# A nanobody against a HicA family toxin

Our target is a HicA family toxin from a type II toxin-antitoxin system of Enterobacteriaceae.

Target sequence: MALNTLIQTQHLCCILNLLCYYNSIINEQEDSVKYSEFLRWLKSQGVTIENARGGGSHRKATINGRMSIFPFHGSKEIPEGTRKSIIKDLGL

Starting nanobody: DVQLQASGGGSVQAGGSLRLSCVASQNVNRFLYMGWYRQVPGSQRERVALIDIGGTRYAGSVEGRFTISRDNAKNSIYLQMNNLKPEDSAVYYCRALTAGSYWGQGTQVTVSS

A model of the two together, with the target as the first chain:
Amino acid sequence: MALNTLIQTQHLCCILNLLCYYNSIINEQEDSVKYSEFLRWLKSQGVTIENARGGGSHRKATINGRMSIFPFHGSKEIPEGTRKSIIKDLGL
Amino acid sequence: DVQLQASGGGSVQAGGSLRLSCVASQNVNRFLYMGWYRQVPGSQRERVALIDIGGTRYAGSVEGRFTISRDNAKNSIYLQMNNLKPEDSAVYYCRALTAGSYWGQGTQVTVSS
């Protein structure tokens, strides 16, 4: 594997392998979940969403006596770990 | 634990149709999204279609020919595949996402010219 292999190697086989690998990584990232999609899904599960504090970006989610507080970033990706933690907190 | 069972694959001639089914062990309305992916040996798994509460999305290569749908009463999603081409030959997998990602067993689709 040469340095800067994406540009320096012009062998058909090497180029095809790198492009295939690149496309695979890119496709995986297109499966990301947005905060807005996640929030809409939470509401569909019966979760109540409120502003956590005056003026802040944080939301307070509650269901069945359980609660989770998280920042809301609109159309940005919600990290998998954050999504898992919220779901666990809410017992979903 | 989520279990997904995909079925409906088979062999058809080019121009034909197939309908894939994926049955979940849980209510499908509890997932963030579900979708269909396909894989040809030696290649990476590629996204074909997604469905969530906000709608559907398709890979450009299948748009207009494939339709994903959901039946909450049967805990199932479907992929209607019309005007099939040899390039559509692959193992098709269903996927469900919530806290984690769950995959069904593959179902083979073979399209002969």
């Amino acid at each position: 594997m040469a340095l800067n292999t994406l540009i320096q190697t012009q062998h058909l086989c090497c180029i095809l392998n790198l492009l295939c690998y690149y496309n695979s990584i890119i496709n995986e990232q297109e499966d990301s979940v947005k905060y807005s999609e996640f929030l809409r899904w939470l509401k569909s599960q019966g979760v109540t969403i409120e502003n956590a504090r005056g003026g802040g970006s944080h939301r307070k989610a509650t269901i069945n006596g359980r609660m989770s507080i998280f920042p809301f970033h609109g159309s940005k990706e919600i990290p998998e770990g954050t999504r898992k933690s919220i779901i666990k907190d809410l017992g979903l | 634990d989520v279990q997904l069972q995909a079925s409906g694959g088979g062999s058809v001639q080019a121009g034909g149709s197939l309908r894939l089914s994926c049955v979940a062990s849980q209510n499908v309305n509890r997932f963030l999204y579900m979708g269909w992916y396909r894989q040809v040996p030696g290649s990476q798994r590629e996204r074909v279609a997604l469905i969530d509460i906000g709608g559907t999305r398709y890979a450009g290569s299948v748009e207009g020919r494939f339709t994903i749908s959901r039946d909450n009463a049967k805990n199932s999603i479907y992929l209607q595949m019309n005007n099939l081409k040899p390039e559509d030959s692959a193992v098709y997998y269903c996927r469900a996402l919530t806290a984690g990602s769950y995959w069904g067993q593959g179902t083979q689709v073979t399209v002969s010219s």

We number sequentially along each chain, without an antibody numbering scheme. All the structures and effects here are a model's predictions, unverified by experiment.

The nanobody starts on a mostly helical surface. CDR1 lies against the target's Phe38, Trp41 and Gln45, CDR2 against its Arg40 and Ser44, and CDR3 against its Arg83 and Ile87. The binder's Arg47 and Arg95 form salt bridges with target Glu30 and Asp31, respectively. Every substitution is in the binder, and each mutant is built on the current lead, our best design so far.

## CDR1 and CDR2

We begin with R30V/L32Y. Binder Arg30 makes a backbone hydrogen bond to target Trp41, while Leu32 nestles against the target's Phe38, Trp41 and Arg83. The pair is expected to hurt badly. The model cannot place the mutant reliably; tyrosine may be too bulky here, though losing arginine could also matter.

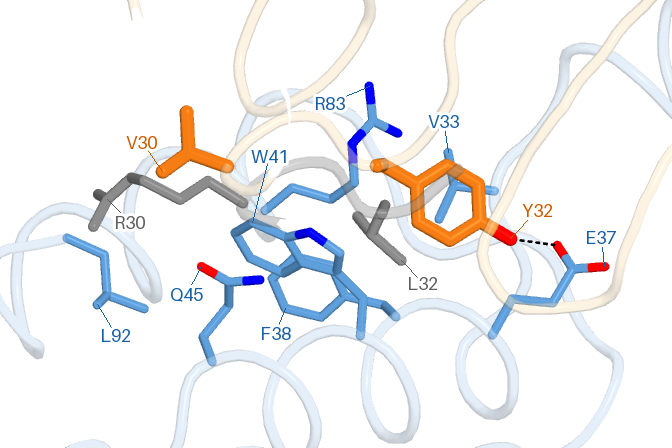
R30V/L32Y with target Val33, Glu37, Phe38, Trp41, Gln45, Arg83 and Leu92; close-ups show old side chains in gray, new ones in orange and target residues in blue. In every panel, a dashed line is a polar contact in that particular model; only those that persist from model to model count as bonds in the text.

Next comes L50G/G54P, in CDR2. Leu50 has no lasting contact with the target, and Gly54 just grazes target Arg40. This is predicted to be deleterious, and the placement becomes uncertain. Perhaps proline constrains the loop, or removing leucine takes away internal support.

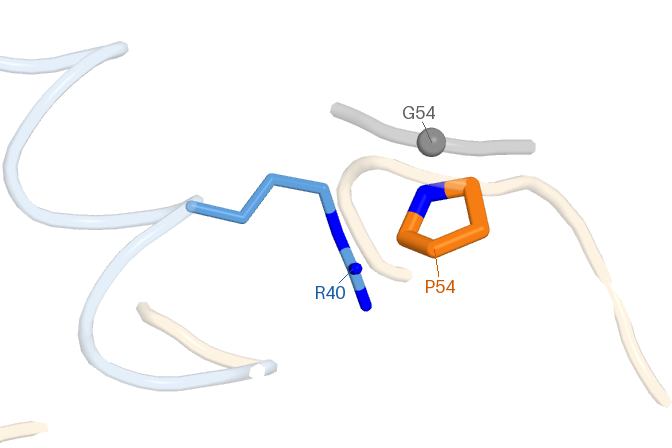
G54P beside target Arg40.

Y33W/R57G replaces a tyrosine that hydrogen-bonds to the backbone of target Asp31, and an arginine that brushes target Glu37. The modelled interaction gets weaker. With no dependable structure, we can only suspect tryptophan's bulk or the loss of positive charge near Glu37.

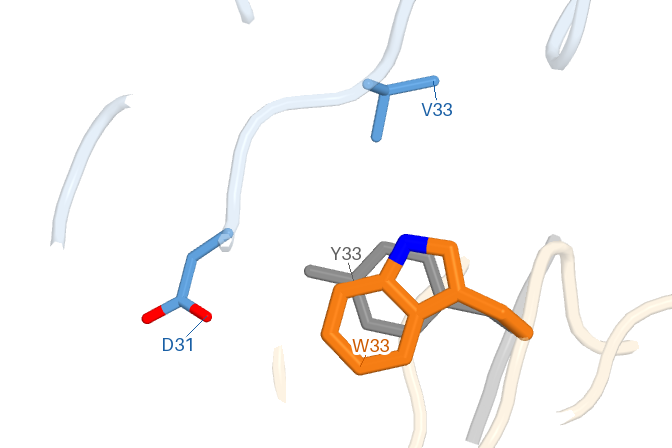
Y33W with target Asp31 and Val33.

In F31L/I53V, Phe31 starts with a backbone hydrogen bond to target Trp41, and Ile53 rests on target Arg40 and Ser44. The result is predicted to be neutral. Leu31 keeps the bond, Val53 keeps both neighbours and adds Trp41, and binder Gln44 meets target Asn23. These conservative swaps seem tolerated, but the starting design remains the current lead.

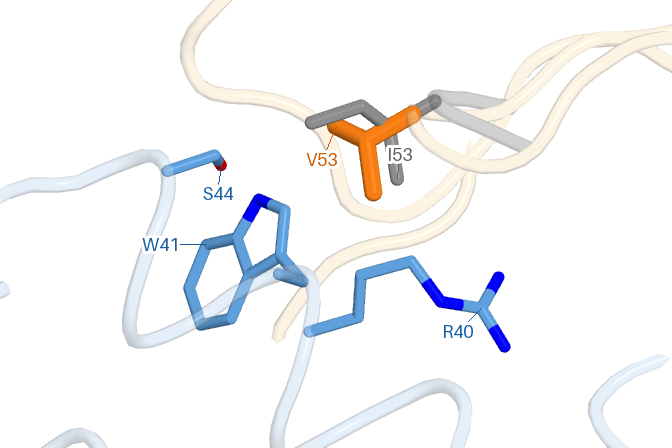
I53V with target Arg40, Trp41 and Ser44.

## CDR3 and the other loops

Now take G54N/T98S. Gly54 lightly touches target Arg40, and Thr98 makes a backbone hydrogen bond to target Arg83. The change is expected to hurt. Ser98 keeps its bond, and Asn54 hydrogen-bonds to target Glu37 and Arg40, but the nanobody shifts. Binder Arg30 loses its bond to Trp41, and binder Tyr37 loses its hydrogen bond and packing with target Asp31. Those losses probably outweigh the local gain.

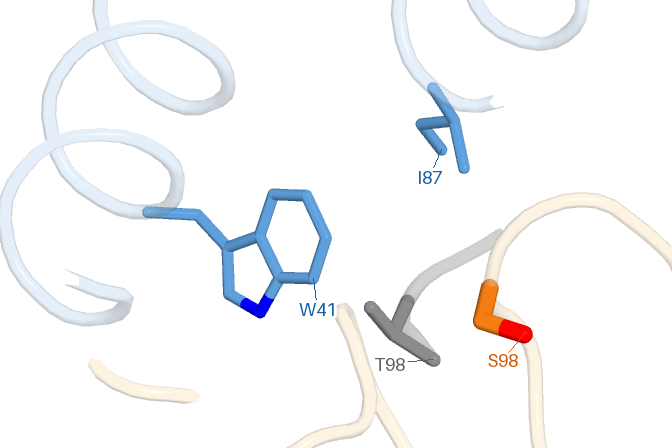
T98S with target Trp41 and Ile87.

R30D/A99Y alters Arg30, backbone-bonded to target Trp41, and Ala99, which makes a backbone hydrogen bond to target Arg83 and leans on Ile87. Here the modelled interaction gets much weaker, and no trustworthy arrangement emerges. Either the charge reversal or a large ring in alanine's place could be responsible.

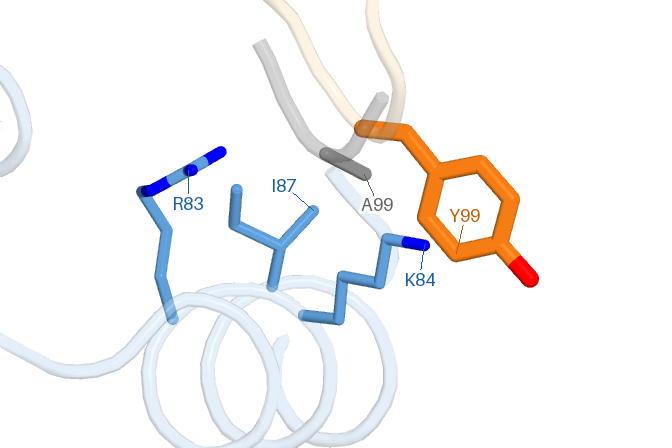
A99Y, laid onto the earlier design's pose, with target Arg83, Lys84 and Ile87.

With I53F/R95H, we change the isoleucine against target Arg40 and Ser44, and the arginine paired with target Asp31. The prediction is deleterious, with the docking left unresolved. Histidine, shorter and mostly uncharged, would be a poor salt-bridge partner, and phenylalanine may crowd the helix.

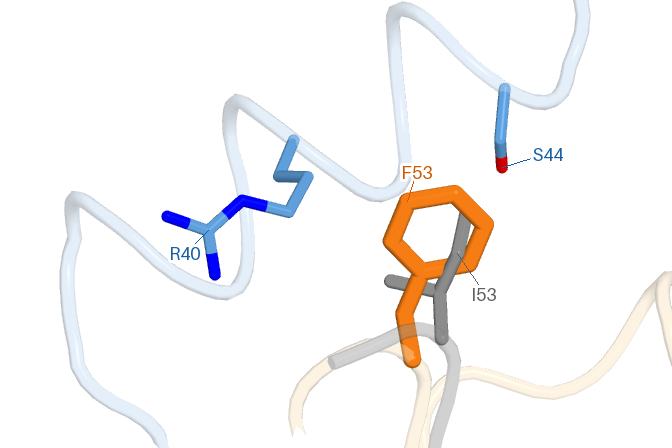
I53F with target Arg40 and Ser44.

## The surface around target Trp41

L32I/Y33F changes neighbours in CDR1. Leu32 sits against target Phe38, Trp41 and Arg83, and Tyr33 hydrogen-bonds to the backbone of target Asp31. This pair is predicted to be beneficial, and becomes the current lead. Ile32 keeps leucine's partners and adds target Val33. Phe33 gives up the hydrogen bond, only skimming Asp31 and Val33. Better hydrophobic fit is a plausible explanation, although we cannot divide the credit.

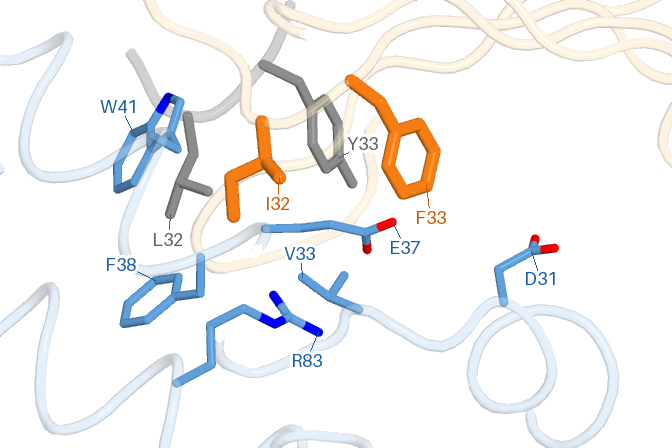
L32I/Y33F with target Asp31, Val33, Glu37, Phe38, Trp41 and Arg83.

I32L/A99S restores leucine where Ile32 touches target Val33, Phe38, Trp41 and Arg83. It also adds a hydroxyl to Ala99, which is backbone-bonded to Arg83 and rests on target Ile87. The modelled interaction weakens. Both positions lose Arg83, the binder moves, and its Tyr37 no longer rests against target Asp31. Letting go of Arg83 may be the cost, though leucine did reach it in the starting design.

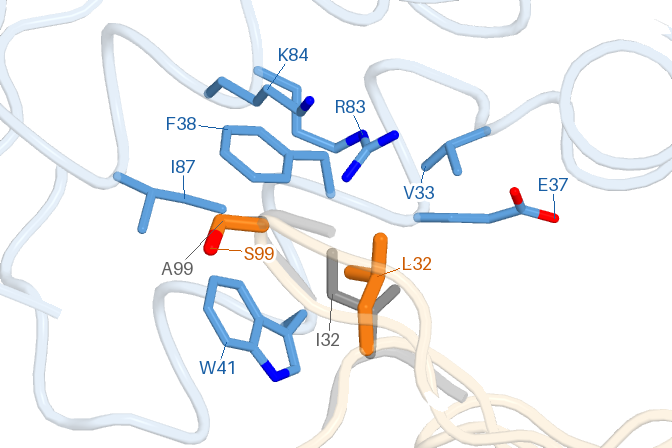
I32L/A99S with target Val33, Glu37, Phe38, Trp41, Arg83, Lys84 and Ile87.

What about F31S/T98D? Phe31 and Thr98 make backbone hydrogen bonds to target Trp41 and Arg83, respectively. We can expect this to hurt a great deal, and the model finds no convincing placement. Even where the backbone does the bonding, side chains may matter, perhaps by shaping the loop.

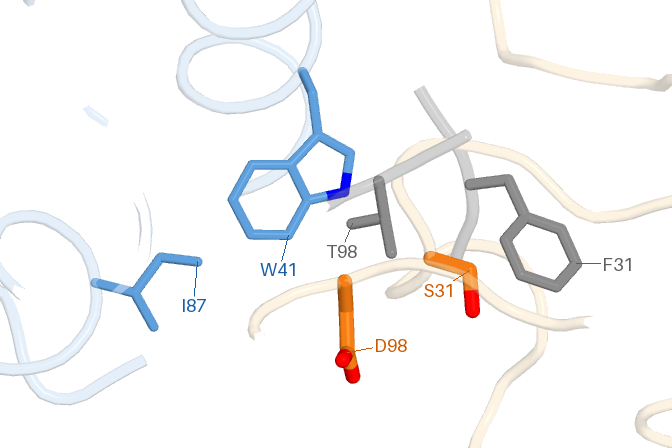
F31S/T98D with target Trp41 and Ile87.

## Target Arg40 and the flanking loops

In I53V/G54D, both old residues face target Arg40: Ile53 lies against it, and Gly54 makes glancing contact. The modelled interaction gets stronger, and we carry both substitutions forward. Val53 touches Arg40 and Trp41, while Asp54 lies along Arg40 and forms a salt bridge with it. Since I53V appeared earlier in a neutral pair, the new charge pairing is the likelier cause, though it is never tested alone.

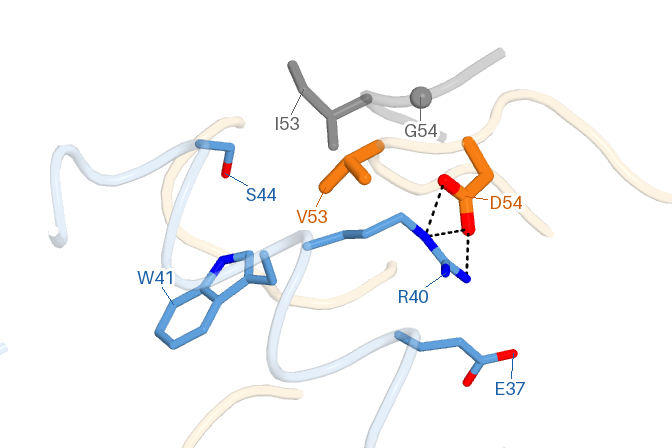
I53V/G54D with target Glu37, Arg40, Trp41 and Ser44.

R30P/F31L changes residues that both make backbone hydrogen bonds to target Trp41; Arg30 now also bonds to target Gln45. This is predicted to be strongly deleterious, leaving no reliable complex. Leu31 was tolerated before, so suspicion falls on proline, which restricts the backbone and lacks an amide hydrogen.

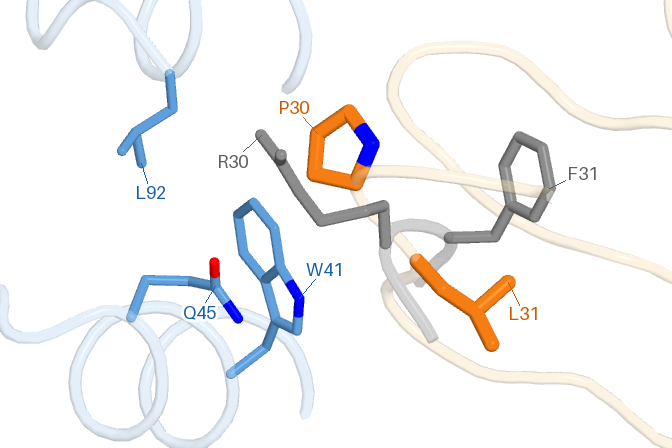
R30P/F31L with target Trp41, Gln45 and Leu92.

D54E/A99W lengthens the aspartate paired with target Arg40 and enlarges the alanine against target Arg83 and Ile87. The expected effect is to hurt severely. Glu54 preserves the salt bridge, but Trp99 loses the backbone bond and only brushes target Glu80, Arg83, Lys84 and Ile87. The binder shifts, breaking hydrogen bonds from its Arg30 to target Gln45 and from its Arg47 to the backbone of target Glu30. As with tyrosine, bulk at 99 is a likely problem.

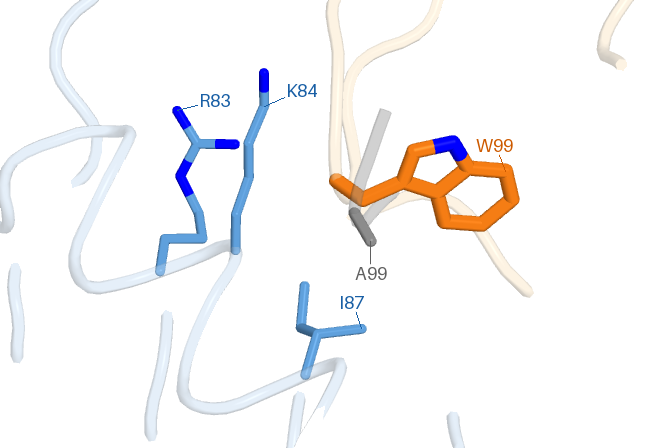
A99W with target Arg83, Lys84 and Ile87.

## The CDR1 contact and its surroundings

Consider I32Y/R57G. Ile32 sits among target Val33, Phe38, Trp41 and Arg83, and Arg57 just reaches target Glu37. The modelled interaction becomes far weaker, with no credible docking. Each substitution has already appeared in another unfavourable pair, so crowding at 32 and lost charge at 57 both remain possible causes.

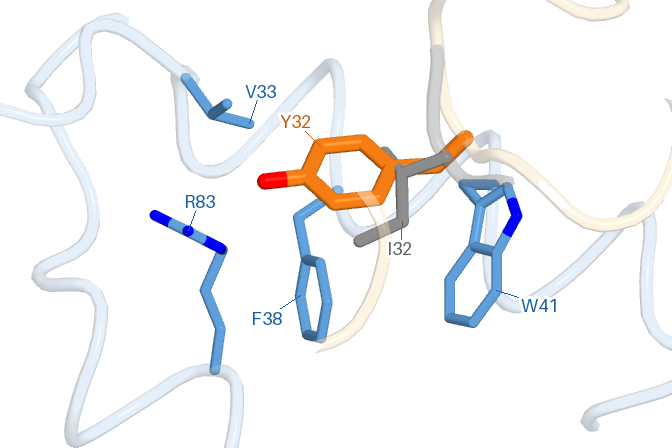
I32Y with target Val33, Phe38, Trp41 and Arg83.

I32V/V53N trims that same isoleucine and puts a polar amide in place of the valine touching target Arg40 and Trp41. This is predicted to be highly deleterious. The model cannot settle on a placement, perhaps because both substitutions reduce the nonpolar surface available to Trp41.

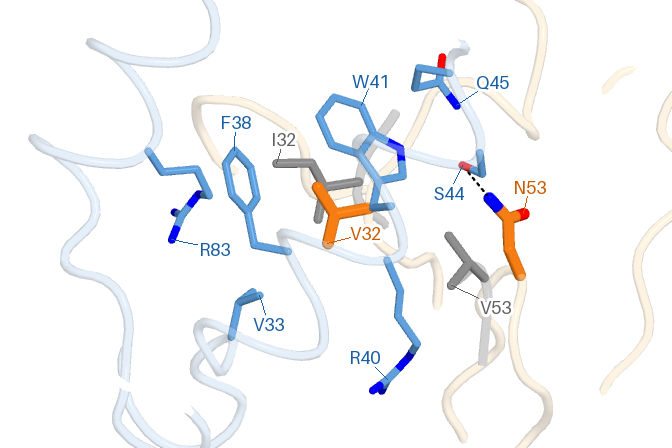
I32V/V53N with target Val33, Phe38, Arg40, Trp41, Ser44, Gln45 and Arg83.

In N29L/G100N, Asn29 starts with a backbone hydrogen bond to target Gln45, and Gly100 has no consistent target partner. The pair is expected to help, and becomes the current lead. Leu29 retains the bond, Asn100 grazes target Lys84, and binder Leu97 regains contact with target Arg83. These small changes do not clearly explain the gain.

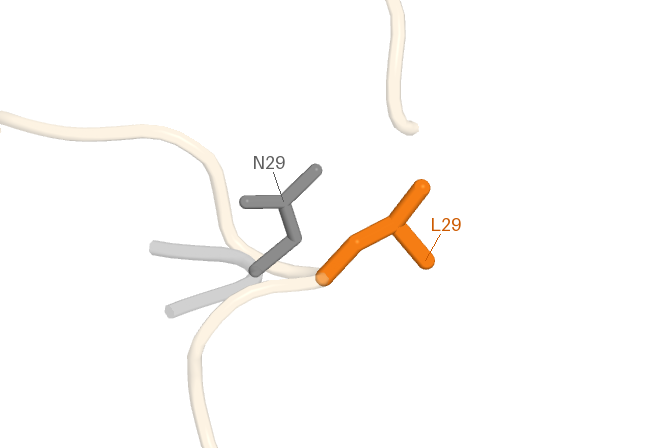
N29L, with no target residue close enough to be drawn.

## The whole interface

That mutant is our best overall, carrying N29L/L32I/Y33F/I53V/G54D/G100N. Its interface is modelled with confidence, and its predicted interaction is far stronger than the starting design's.

Final nanobody: DVQLQASGGGSVQAGGSLRLSCVASQNVLRFIFMGWYRQVPGSQRERVALIDVDGTRYAGSVEGRFTISRDNAKNSIYLQMNNLKPEDSAVYYCRALTANSYWGQGTQVTVSS

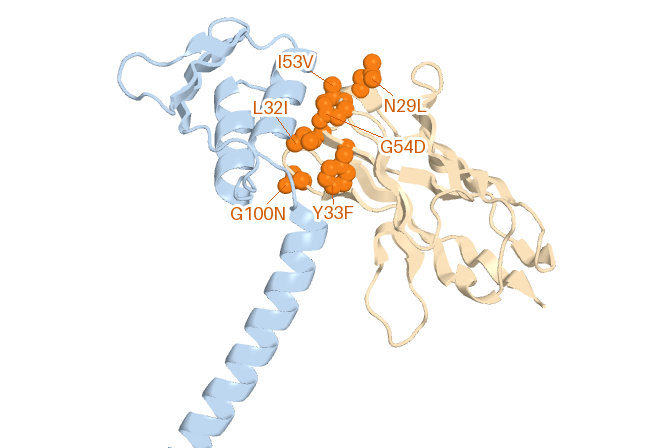
The final complex, with the target pale blue, the binder pale orange and side chains that differ from the start as orange spheres.

So what does this target want? Our substitutions all come in pairs, so the advice for any one position is an inference. The predictions favor a medium-sized aliphatic residue at binder position 32, ideally isoleucine, against target Val33, Phe38, Trp41 and Arg83, with Phe33 alongside. They favor keeping the hydrogen bonds from binder residues 29 to 31 to target Gln45 and Trp41, with arginine at 30 and a hydrophobic residue at 31.

In CDR2, they favor valine or isoleucine at 53 and aspartate at 54, both facing target Arg40. Binder Asp52 and Asp54 lie near the like-charged target Glu37, so it seems worth keeping Arg57, which now forms a salt bridge with it. In CDR3, they favor Leu97 and Thr98 against target Arg83, and a small alanine at 99 against Ile87.

The predictions argue against large rings at 32, 53 and 99, proline at 30 or 54, small or polar replacements for the hydrophobic contacts, and any new hydrogen bond that comes at the price of shifting the rest of the interface.